# Antibody mutations against an IS3/IS911 family transposase

The target is an IS3/IS911 family transposase from Enterococcaceae.

Target sequence: MTQRYNQETRELVLQLNEQGQSVPSLAREYGISEATIYNWKKEYTPDEETGKSQADLRQMEKEMHRLRQENDILKKAITIFTKE

Starting antibody Fv, with heavy (HC) and light (LC) chains each numbered sequentially: VH: DVQLQESGPSLVKPSQTLSLTCSVTGDSFSSDSWSWIRKFPGNRLEYMGFVSYNGTTYYNPSLKSRISITRDTSKNQYYLDLNSVTTEDTATYYCANIRLDYWGQGTLVTVSA VL: DIVLTQSPATLSVTPGNSVSLSCRASQSVSKNLHWYQQKSHESPRLLIKYTSELQSGIPSRFSGSGSGTDFTLSINSVETEDFGMYFCQQDKFNPYTFGGGTKLEIK

In silico complex, binder last:
């Protein structure tokens, strides 16, 4: 079961970690498991080569899927409109 | 309880790569994070870095371009590779969990021509 | 890096007497300061976690106090088995750092 945390808390914890605070220290201070913080680091840390995190890539995939669906709807509408 | 045991060569020549293995027995290897620490002659301890349970790493900036810490969860082992060693890398090397409450016995590695 | 300065470097004590070992941090590490004992040819042994939390199996004559930048390890009525090196260690900031150690020796 994944605990829900507000995104502001996650961003603060990851910012503090990037600034030099350790995961065990942050876990103790904020009452968050170390596992959760390491998962956040893996998911939200930008890749050095691309500049994109795993979360960024998932969001881009969701947006691409949504845009493909909208494109398909528009193509169908155009086909209907132009046949008549 | 967790037990850790370092293994690897006791003598390494300058410019070579120092490679050590830590074997972990007991529960929870795949759910914990694992560290390397070294103790120089003169009793100075230096934290080298860790590999986390999900594979992320942290390396002490003093070693950044020379250090690699990896793991093999199927063998319950994790590894230290330290490139381009000099005599100043002569130290006793310890493996430990990330909280530093379980330590291996340590292995002395001498870097000498 | 956080510098931990331990004093004194060497402390000679007659068994039965009490001692205090000092660790000072270059900036606040809040309560994230831990104490280790290391005897000759052994690995470090955790004594005190988070400033004052005595670890299982450690004699009650050991205690810790402090906060922020000033920390103390106290040994009440030192026994001959207590001599060796004592290190403080902080884990609030990466990289973790250790003090230079205090050698406790029998007078």
């Amino acid at each position: 079961m994944t605990q829900r945390y507000n995104q502001e808390t996650r961003e603060l914890v990851l910012q503090l970690n990037e600034q030099g605070q350790s995961v065990p220290s942050l876990a103790r201070e904020y009452g968050i498991s170390e596992a959760t913080i390491y998962n956040w680091k893996k998911e939200y840390t930008p890749d050095e080569e691309t500049g994109k995190s795993q979360a960024d890539l998932r969001q881009m995939e969701k947006e691409m899927h949504r845009l493909r669906q909208e494109n398909d709807i528009l193509k169908k509408a155009i086909t209907i409109f132009t046949k008549e | 309880d967790v037990q850790l045991q370092e293994s690897g060569p006791s003598l390494v020549k300058p410019s070579q790569t120092l490679s050590l293995t830590c074997s972990v027995t007991g529960d929870s290897f795949s759910s914990d994070s694992w560290s390397w620490i070294r103790k120089f002659p003169g009793n100075r301890l230096e934290y080298m870095g860790f590999v986390s349970y999900n594979g992320t790493t942290y390396y002490n900036p003093s070693l950044k371009s020379r250090i690699s810490i990896t793991r093999d969860t199927s063998k319950n082992q994790y590894y230290l590779d330290l490139n381009s060693v000099t005599t100043e890398d002569t130290a006793t090397y310890y493996c430990a969990n990330i909280r530093l409450d379980y330590w291996g016995q340590g292995t002395l590695v001498t870097v000498s021509a | 890096d956080i510098v931990l300065t331990q004093s004194p470097a060497t402390l000679s004590v007659t068994p039965g007497n009490s001692v205090s070992l000092s660790c000072r941090a270059s900036q606040s590490v809040s309560k994230n300061l831990h104490w280790y004992q290391q005897k000759s040819h052994e690995s470090p042994r955790l004594l005190i976690k988070y400033t004052s939390e005595l670890q299982s199996g450690i004699p009650s004559r050991f205690s810790g106090s402090g906060s922020g930048t000033d920390f103390t390890l106290s040994i009440n009525s030192v026994e001959t088995e207590d001599f060796g090196m004592y290190f403080c260690q902080q884990d609030k900031f990466n990289p973790y750092t250790f003090g230079g150690g205090t050698k406790l020796e029998i007078k």

All structures and effects here are computational predictions, judged at the binding interface rather than measured.

## CDR-H2 and the light-chain loops

What happens when HC F50->L, HC N54->R and LC F93->Y go in together? The variant scores far below the starting design and has no reliable placement on the target. Originally, HC F50 rests against target Y38 and LC F93 against target Q21, while HC N54 hydrogen-bonds to target N39 and the Y38 backbone. A long arginine may be unable to copy those short-range bonds, though any of the three mutations could be responsible.

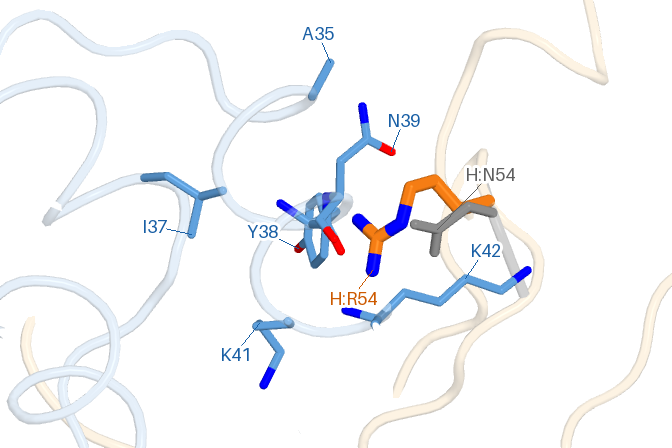
HC N54->R overlaid on the earlier pose near target Y38, N39 and K42, with the old side chain gray, the new one orange and the target blue. Only one of the repeated predictions is pictured each time, with dashes for its possible hydrogen bonds; some don't hold up in repeat predictions, and the text doesn't count them.

How do HC F50->W, HC Y53->W and LC Y50->R fare? They are predicted to be very damaging, and the binding mode becomes uncertain. Tryptophan lacks the hydroxyl of HC Y53, which hydrogen-bonds to target N39 and the A35 backbone, and it adds bulk at HC 50 too. LC Y50 lies against target R28, where another arginine could be repelled.

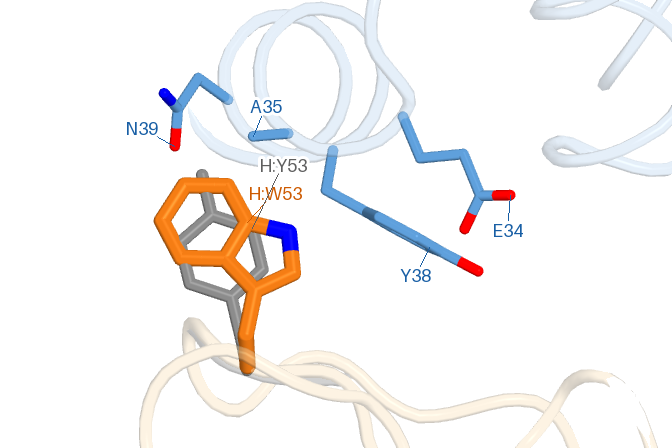
HC Y53->W overlaid on the earlier pose beside target A35, Y38 and N39.

What about HC F50->P with LC K92->Y? This pair scores above the starting design. LC Y92 gives up the lysine's salt bridge to target E29 but keeps the backbone bond to S22, lies across Q21 and S25, and hydrogen-bonds to both. A ring with a polar tip plausibly suits this shallow run of polar residues. HC P50 loses touch with target Y38, the HC R99 salt bridge to target E34 disappears, and LC Y96 loosens from target S22. Both mutations carry forward into the parent sequence, the best design so far.

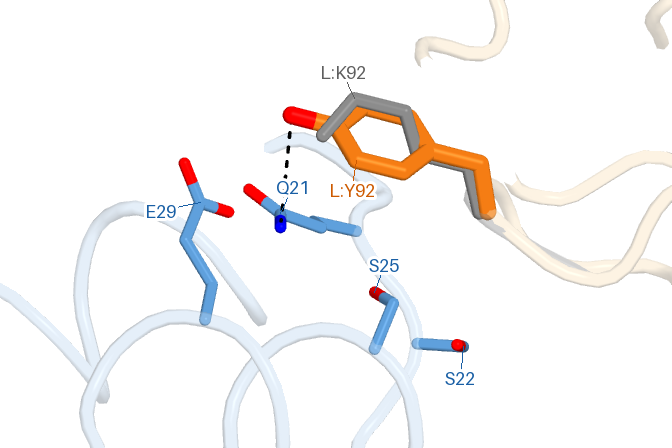
LC K92->Y beside target Q21, S22, S25 and E29.

Where do HC S52->M, LC Y92->N and LC Y96->V lead? The result is computed to be strongly unfavorable, with no dependable pose. Methionine may crowd target Y38, which the small HC S52 sits against. Asparagine cannot cover target Q21 and S25 as the LC Y92 ring does, and valine shortens a residue that only grazes target S22 and P24.

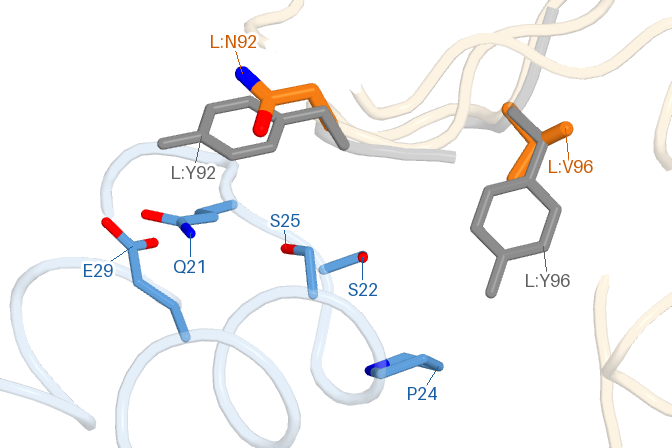
LC Y92->N and LC Y96->V overlaid on the earlier pose near target Q21, S22, P24 and S25.

## CDR-H3 and the edges of the site

What is the effect of HC T56->L, HC R99->H and LC N94->E? Together they are expected to help. HC T56 only brushes target Y38 and K42, whereas leucine settles against Y38, K41 and K42, probably using the nonpolar stems of the lysines. HC H99 reaches target P24 and hydrogen-bonds to E34, where the arginine had no stable contact. LC E94 keeps the backbone bond to target G20 and the contact with S22. All three join the parent sequence.

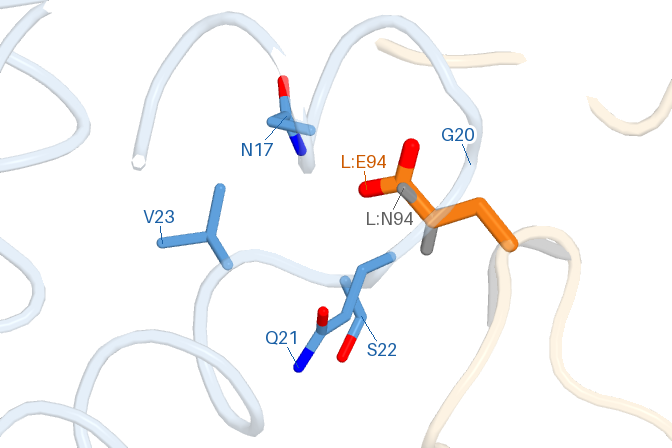
LC N94->E near target N17, G20 and S22.

Do HC I98->V, LC Y50->L and LC F93->W change the picture? They are predicted to be tolerated, without a clear gain, so the parent sequence stays. HC 98 remains marginal, and LC W93 makes fuller contact with target G20 and Q21. LC L50 hardly reaches target R28 and the LC E53 salt bridge to it goes, but LC N32 gains a hydrogen bond there. The gains and losses may cancel.

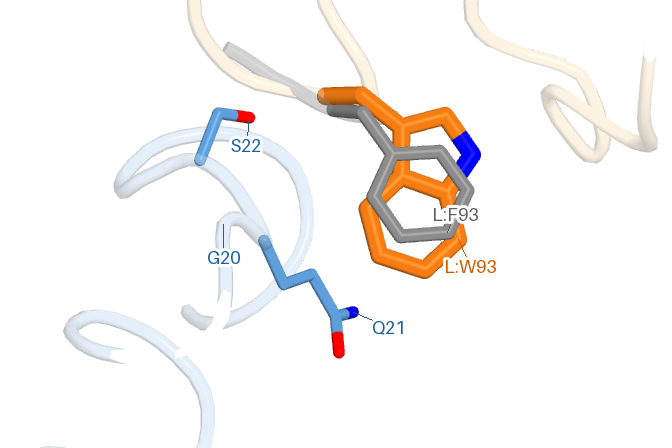
LC F93->W beside target G20, Q21 and S22.

How does the interface respond to LC Y50->W, LC E53->Q and LC D91->N? The variant scores far below the parent sequence, and the antibody sits differently. LC W50 moves from target R28 to T45 and P46, LC Q53 has no lasting partner, and the LC 91 backbone bond shifts from target S22 to K41. Removing two negative charges, one of them paired with target R28, may undermine the original placement.

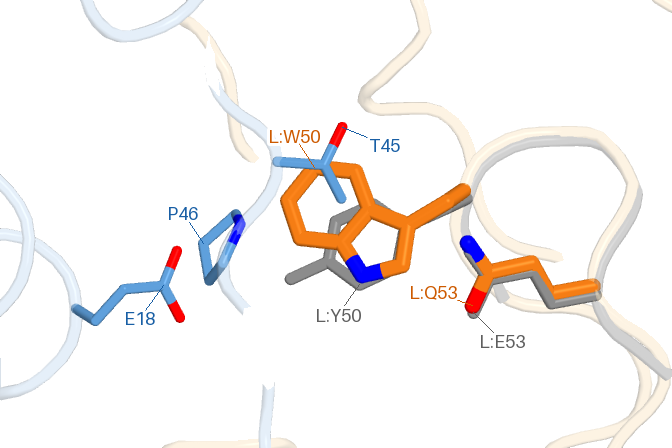
LC Y50->W and LC E53->Q near target E18, T45 and P46, with the old binder overlaid on the new pose.

What comes of HC Y53->G, HC I98->W and HC H99->E? They are expected to hurt badly, and no trustworthy complex emerges. Glycine removes the ring lying on target A35 and Y38. Tryptophan may overfill the space near target P24, and glutamate puts a like charge where histidine hydrogen-bonds to target E34.

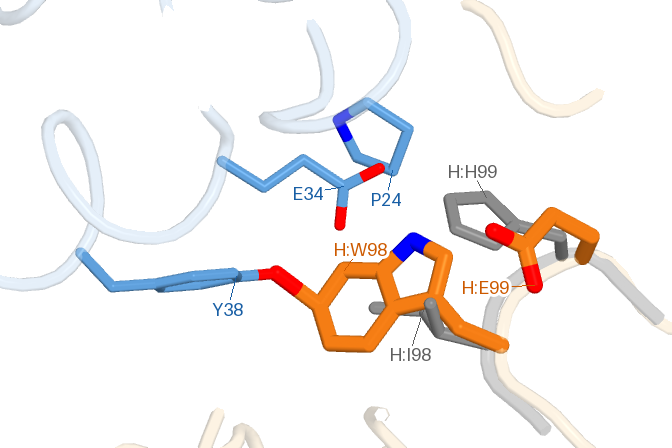
HC I98->W and HC H99->E beside target P24, E34 and Y38.

And HC L56->I with LC E53->R and LC E94->L? This set is also computed to be strongly unfavorable, leaving the pose unresolved. The charge reversal at LC 53 would turn a salt bridge with target R28 into repulsion. Isoleucine branches earlier than leucine and may fit target Y38, K41 and K42 differently, while LC L94 brings a nonpolar group next to target G20 and S22.

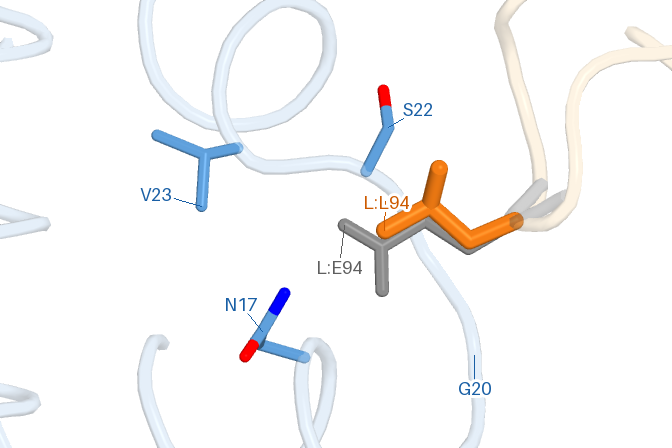
LC E94->L overlaid on the earlier pose near target N17, G20, S22 and V23.

What do HC I98->L and LC V29->I do? The variant scores level with the parent sequence and is not kept. HC L98 firms up faint contacts with target P24 and Y38, while LC 29 stays off the target with either side chain. Closer contact evidently does not guarantee a gain.

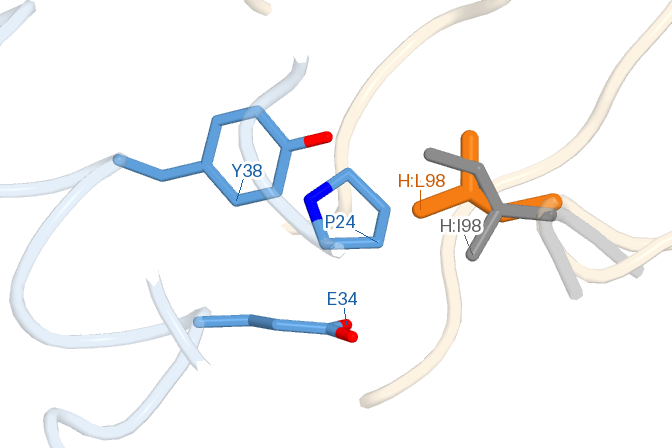
HC I98->L beside target P24, E34 and Y38.

How about HC I98->K, LC Y50->W and LC Y92->L? The combination is predicted to be severely damaging, with no clear docking position. Lysine brings charge beside the nonpolar target P24, and tryptophan enlarges the ring against target R28. Leucine at LC 92 could keep the backbone bonds but would cover target Q21 and S25 differently from a flat ring.

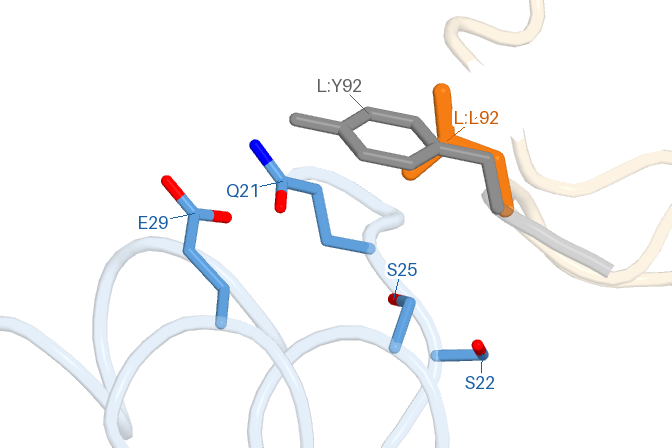
LC Y92->L beside target Q21, S22, S25 and E29.

## The loops around target P24, E34 and Y38

What follows from HC S33->M, HC S52->P and HC Y53->W? The variant scores below the parent sequence. HC M33 and HC Y58 gain contact with target Y38, but HC P52 loses it. HC W53 touches target Y38 and N39 without the tyrosine's hydrogen bonds, and HC N54 loses its own bonds to those residues. Proline and tryptophan may distort CDR-H2 at a cost that the added packing cannot repay.

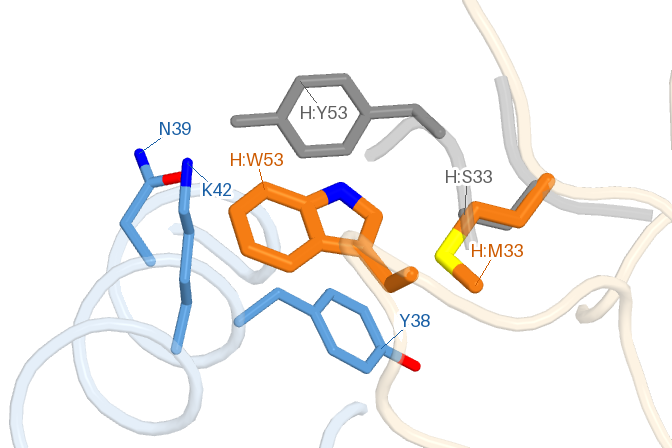
HC Y53->W and HC S33->M near target Y38, N39 and K42, with the old binder overlaid on the new pose.

What if HC I98->G and HC H99->G are combined with LC E94->N? This is predicted to be neutral, and the parent sequence stands. Neither glycine holds the target, and LC N94 makes the same contacts as glutamate. HC D32 now meets target Y38 and E34, despite sharing the latter's charge, while HC Y53 loses its bond to target A35. These CDR-H3 side chains appear dispensable, which hints that HC L56 matters more than the mutations it arrived with.

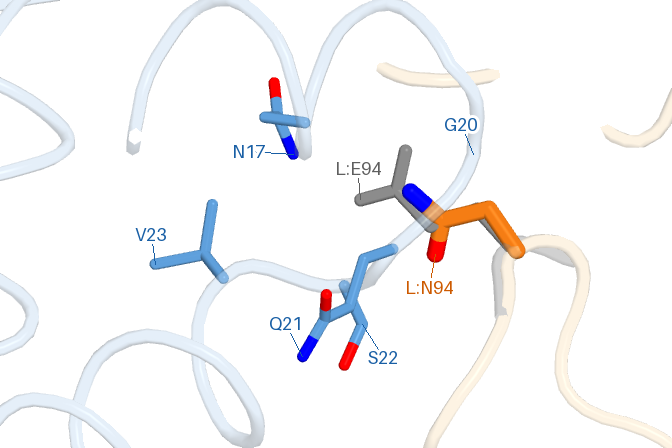
LC E94->N near target N17, G20 and S22.

How do HC Y53->D, LC V29->I and LC Y96->F perform? They are predicted to be advantageous. LC F96 rests on target P24, a natural nonpolar partner that the tyrosine only skimmed, although HC H99 loses contact with that proline. LC E94 gains a hydrogen bond to target N17, and LC I29 remains away from the target. HC D53 sheds the tyrosine's hydrogen bonds and scarcely reaches target A35 and Y38, so contacts suggest no benefit there. All three enter the parent sequence.

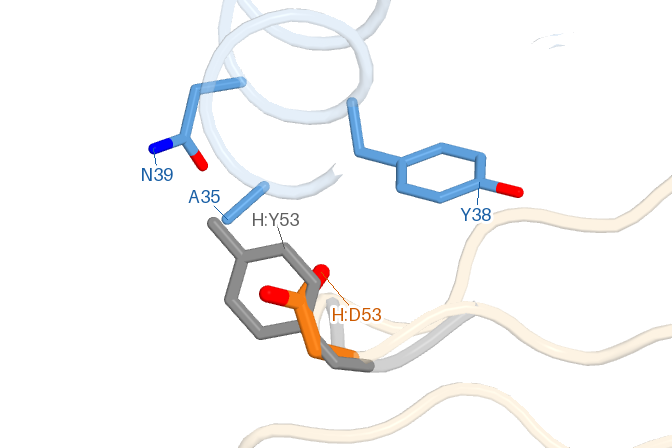
HC Y53->D beside target A35, Y38 and N39.

What is the outcome of HC S33->E, HC D53->A and HC H99->F? The variant scores far below the parent sequence and cannot be placed with confidence. Phenylalanine cannot make the histidine's hydrogen bond to target E34, but losing that bond with glycine was tolerated. Added bulk, or repulsion between HC E33 and target E34, seems likelier. The faint contacts of HC D53 say little about the alanine.

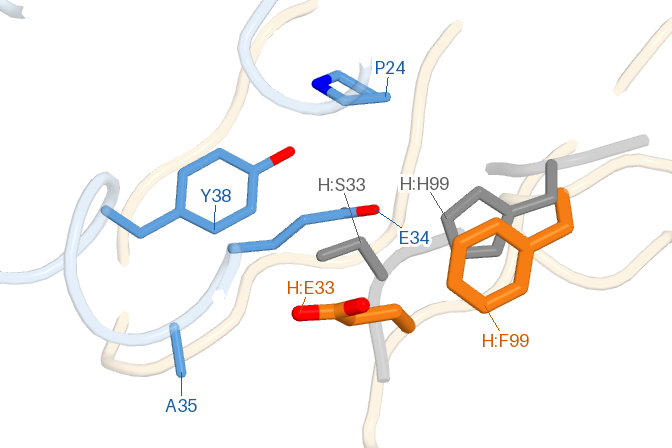
HC H99->F and HC S33->E near target P24, E34, A35 and Y38.

What about HC S33->R, LC D91->E and LC F96->L? These are computed to be unfavorable. HC R33 forms a salt bridge with target E34, and both it and LC E91 reach target P24. In exchange, LC L96 and HC I98 no longer pack against that proline, HC H99 loses its bond to target E34, and LC Y92 trades a backbone bond to target S25 for another to S22. The longer side chains may displace better-fitting partners.

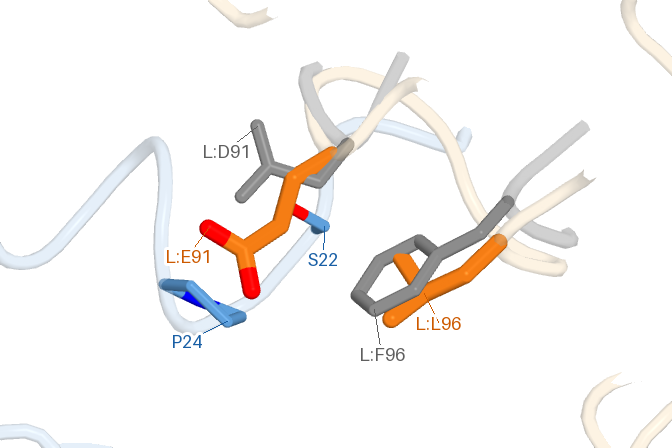
LC D91->E and LC F96->L beside target S22 and P24.

How does LC Y92->N fare alongside LC F96->L? The pair is expected to hurt greatly, and no convincing pose remains. It removes the rings covering target Q21, S25 and P24. Since LC L96 still allowed a pose in the previous variant, suspicion falls on LC N92, though its effect is not isolated.

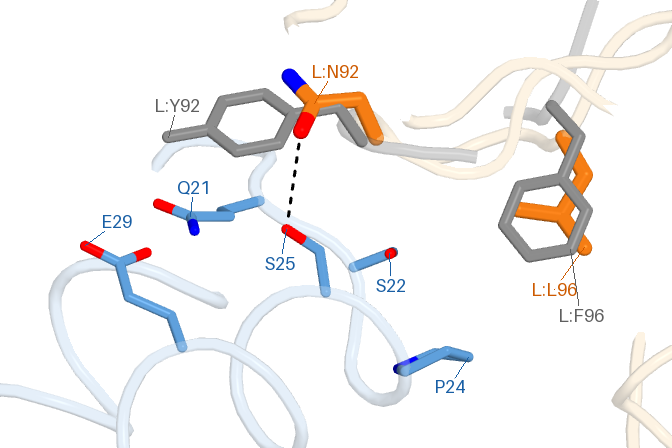
LC Y92->N and LC F96->L near target Q21, S22, P24 and S25.

## The whole interface

The best design carries HC F50->P, Y53->D, T56->L and R99->H, plus LC V29->I, K92->Y, N94->E and Y96->F. It scores far above the starting design, with moderate confidence in its predicted interface.

Final sequence: VH: DVQLQESGPSLVKPSQTLSLTCSVTGDSFSSDSWSWIRKFPGNRLEYMGPVSDNGLTYYNPSLKSRISITRDTSKNQYYLDLNSVTTEDTATYYCANIHLDYWGQGTLVTVSA VL: DIVLTQSPATLSVTPGNSVSLSCRASQSISKNLHWYQQKSHESPRLLIKYTSELQSGIPSRFSGSGSGTDFTLSINSVETEDFGMYFCQQDYFEPFTFGGGTKLEIK

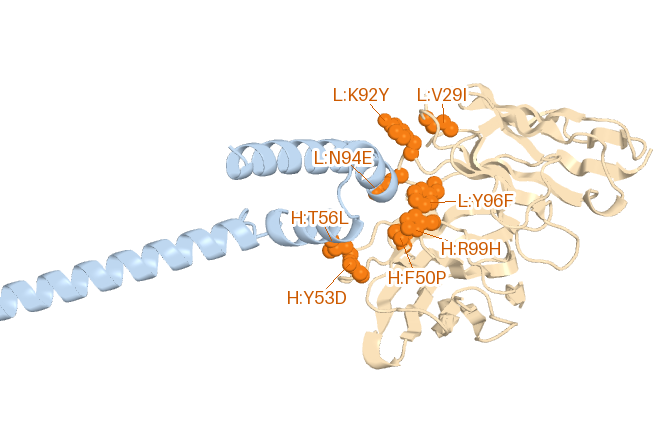
The final complex, with the target pale blue, the binder pale orange and side chains that differ from the start as orange spheres.

Because the mutations come in groups, individual preferences are inferences. Along target G20 to S25, the predictions favor CDR-L3 backbone hydrogen bonds from LC 91, 92 and 94, with tyrosine at LC 92, a polar residue at LC 94 and phenylalanine at LC 96 against target P24. Around target Y38 to K42, they favor a small serine at HC 52, a hydrogen-bonding asparagine at HC 54 and a nonpolar leucine at HC 56. Target R28 is well served by the LC Y50 ring and the acidic LC E53, while HC 98 and 99 can be small.

The predictions argue against positive charge facing target R28, added negative charge near target E34, tryptophan in CDR-H2, and replacing LC Y92 with asparagine or leucine.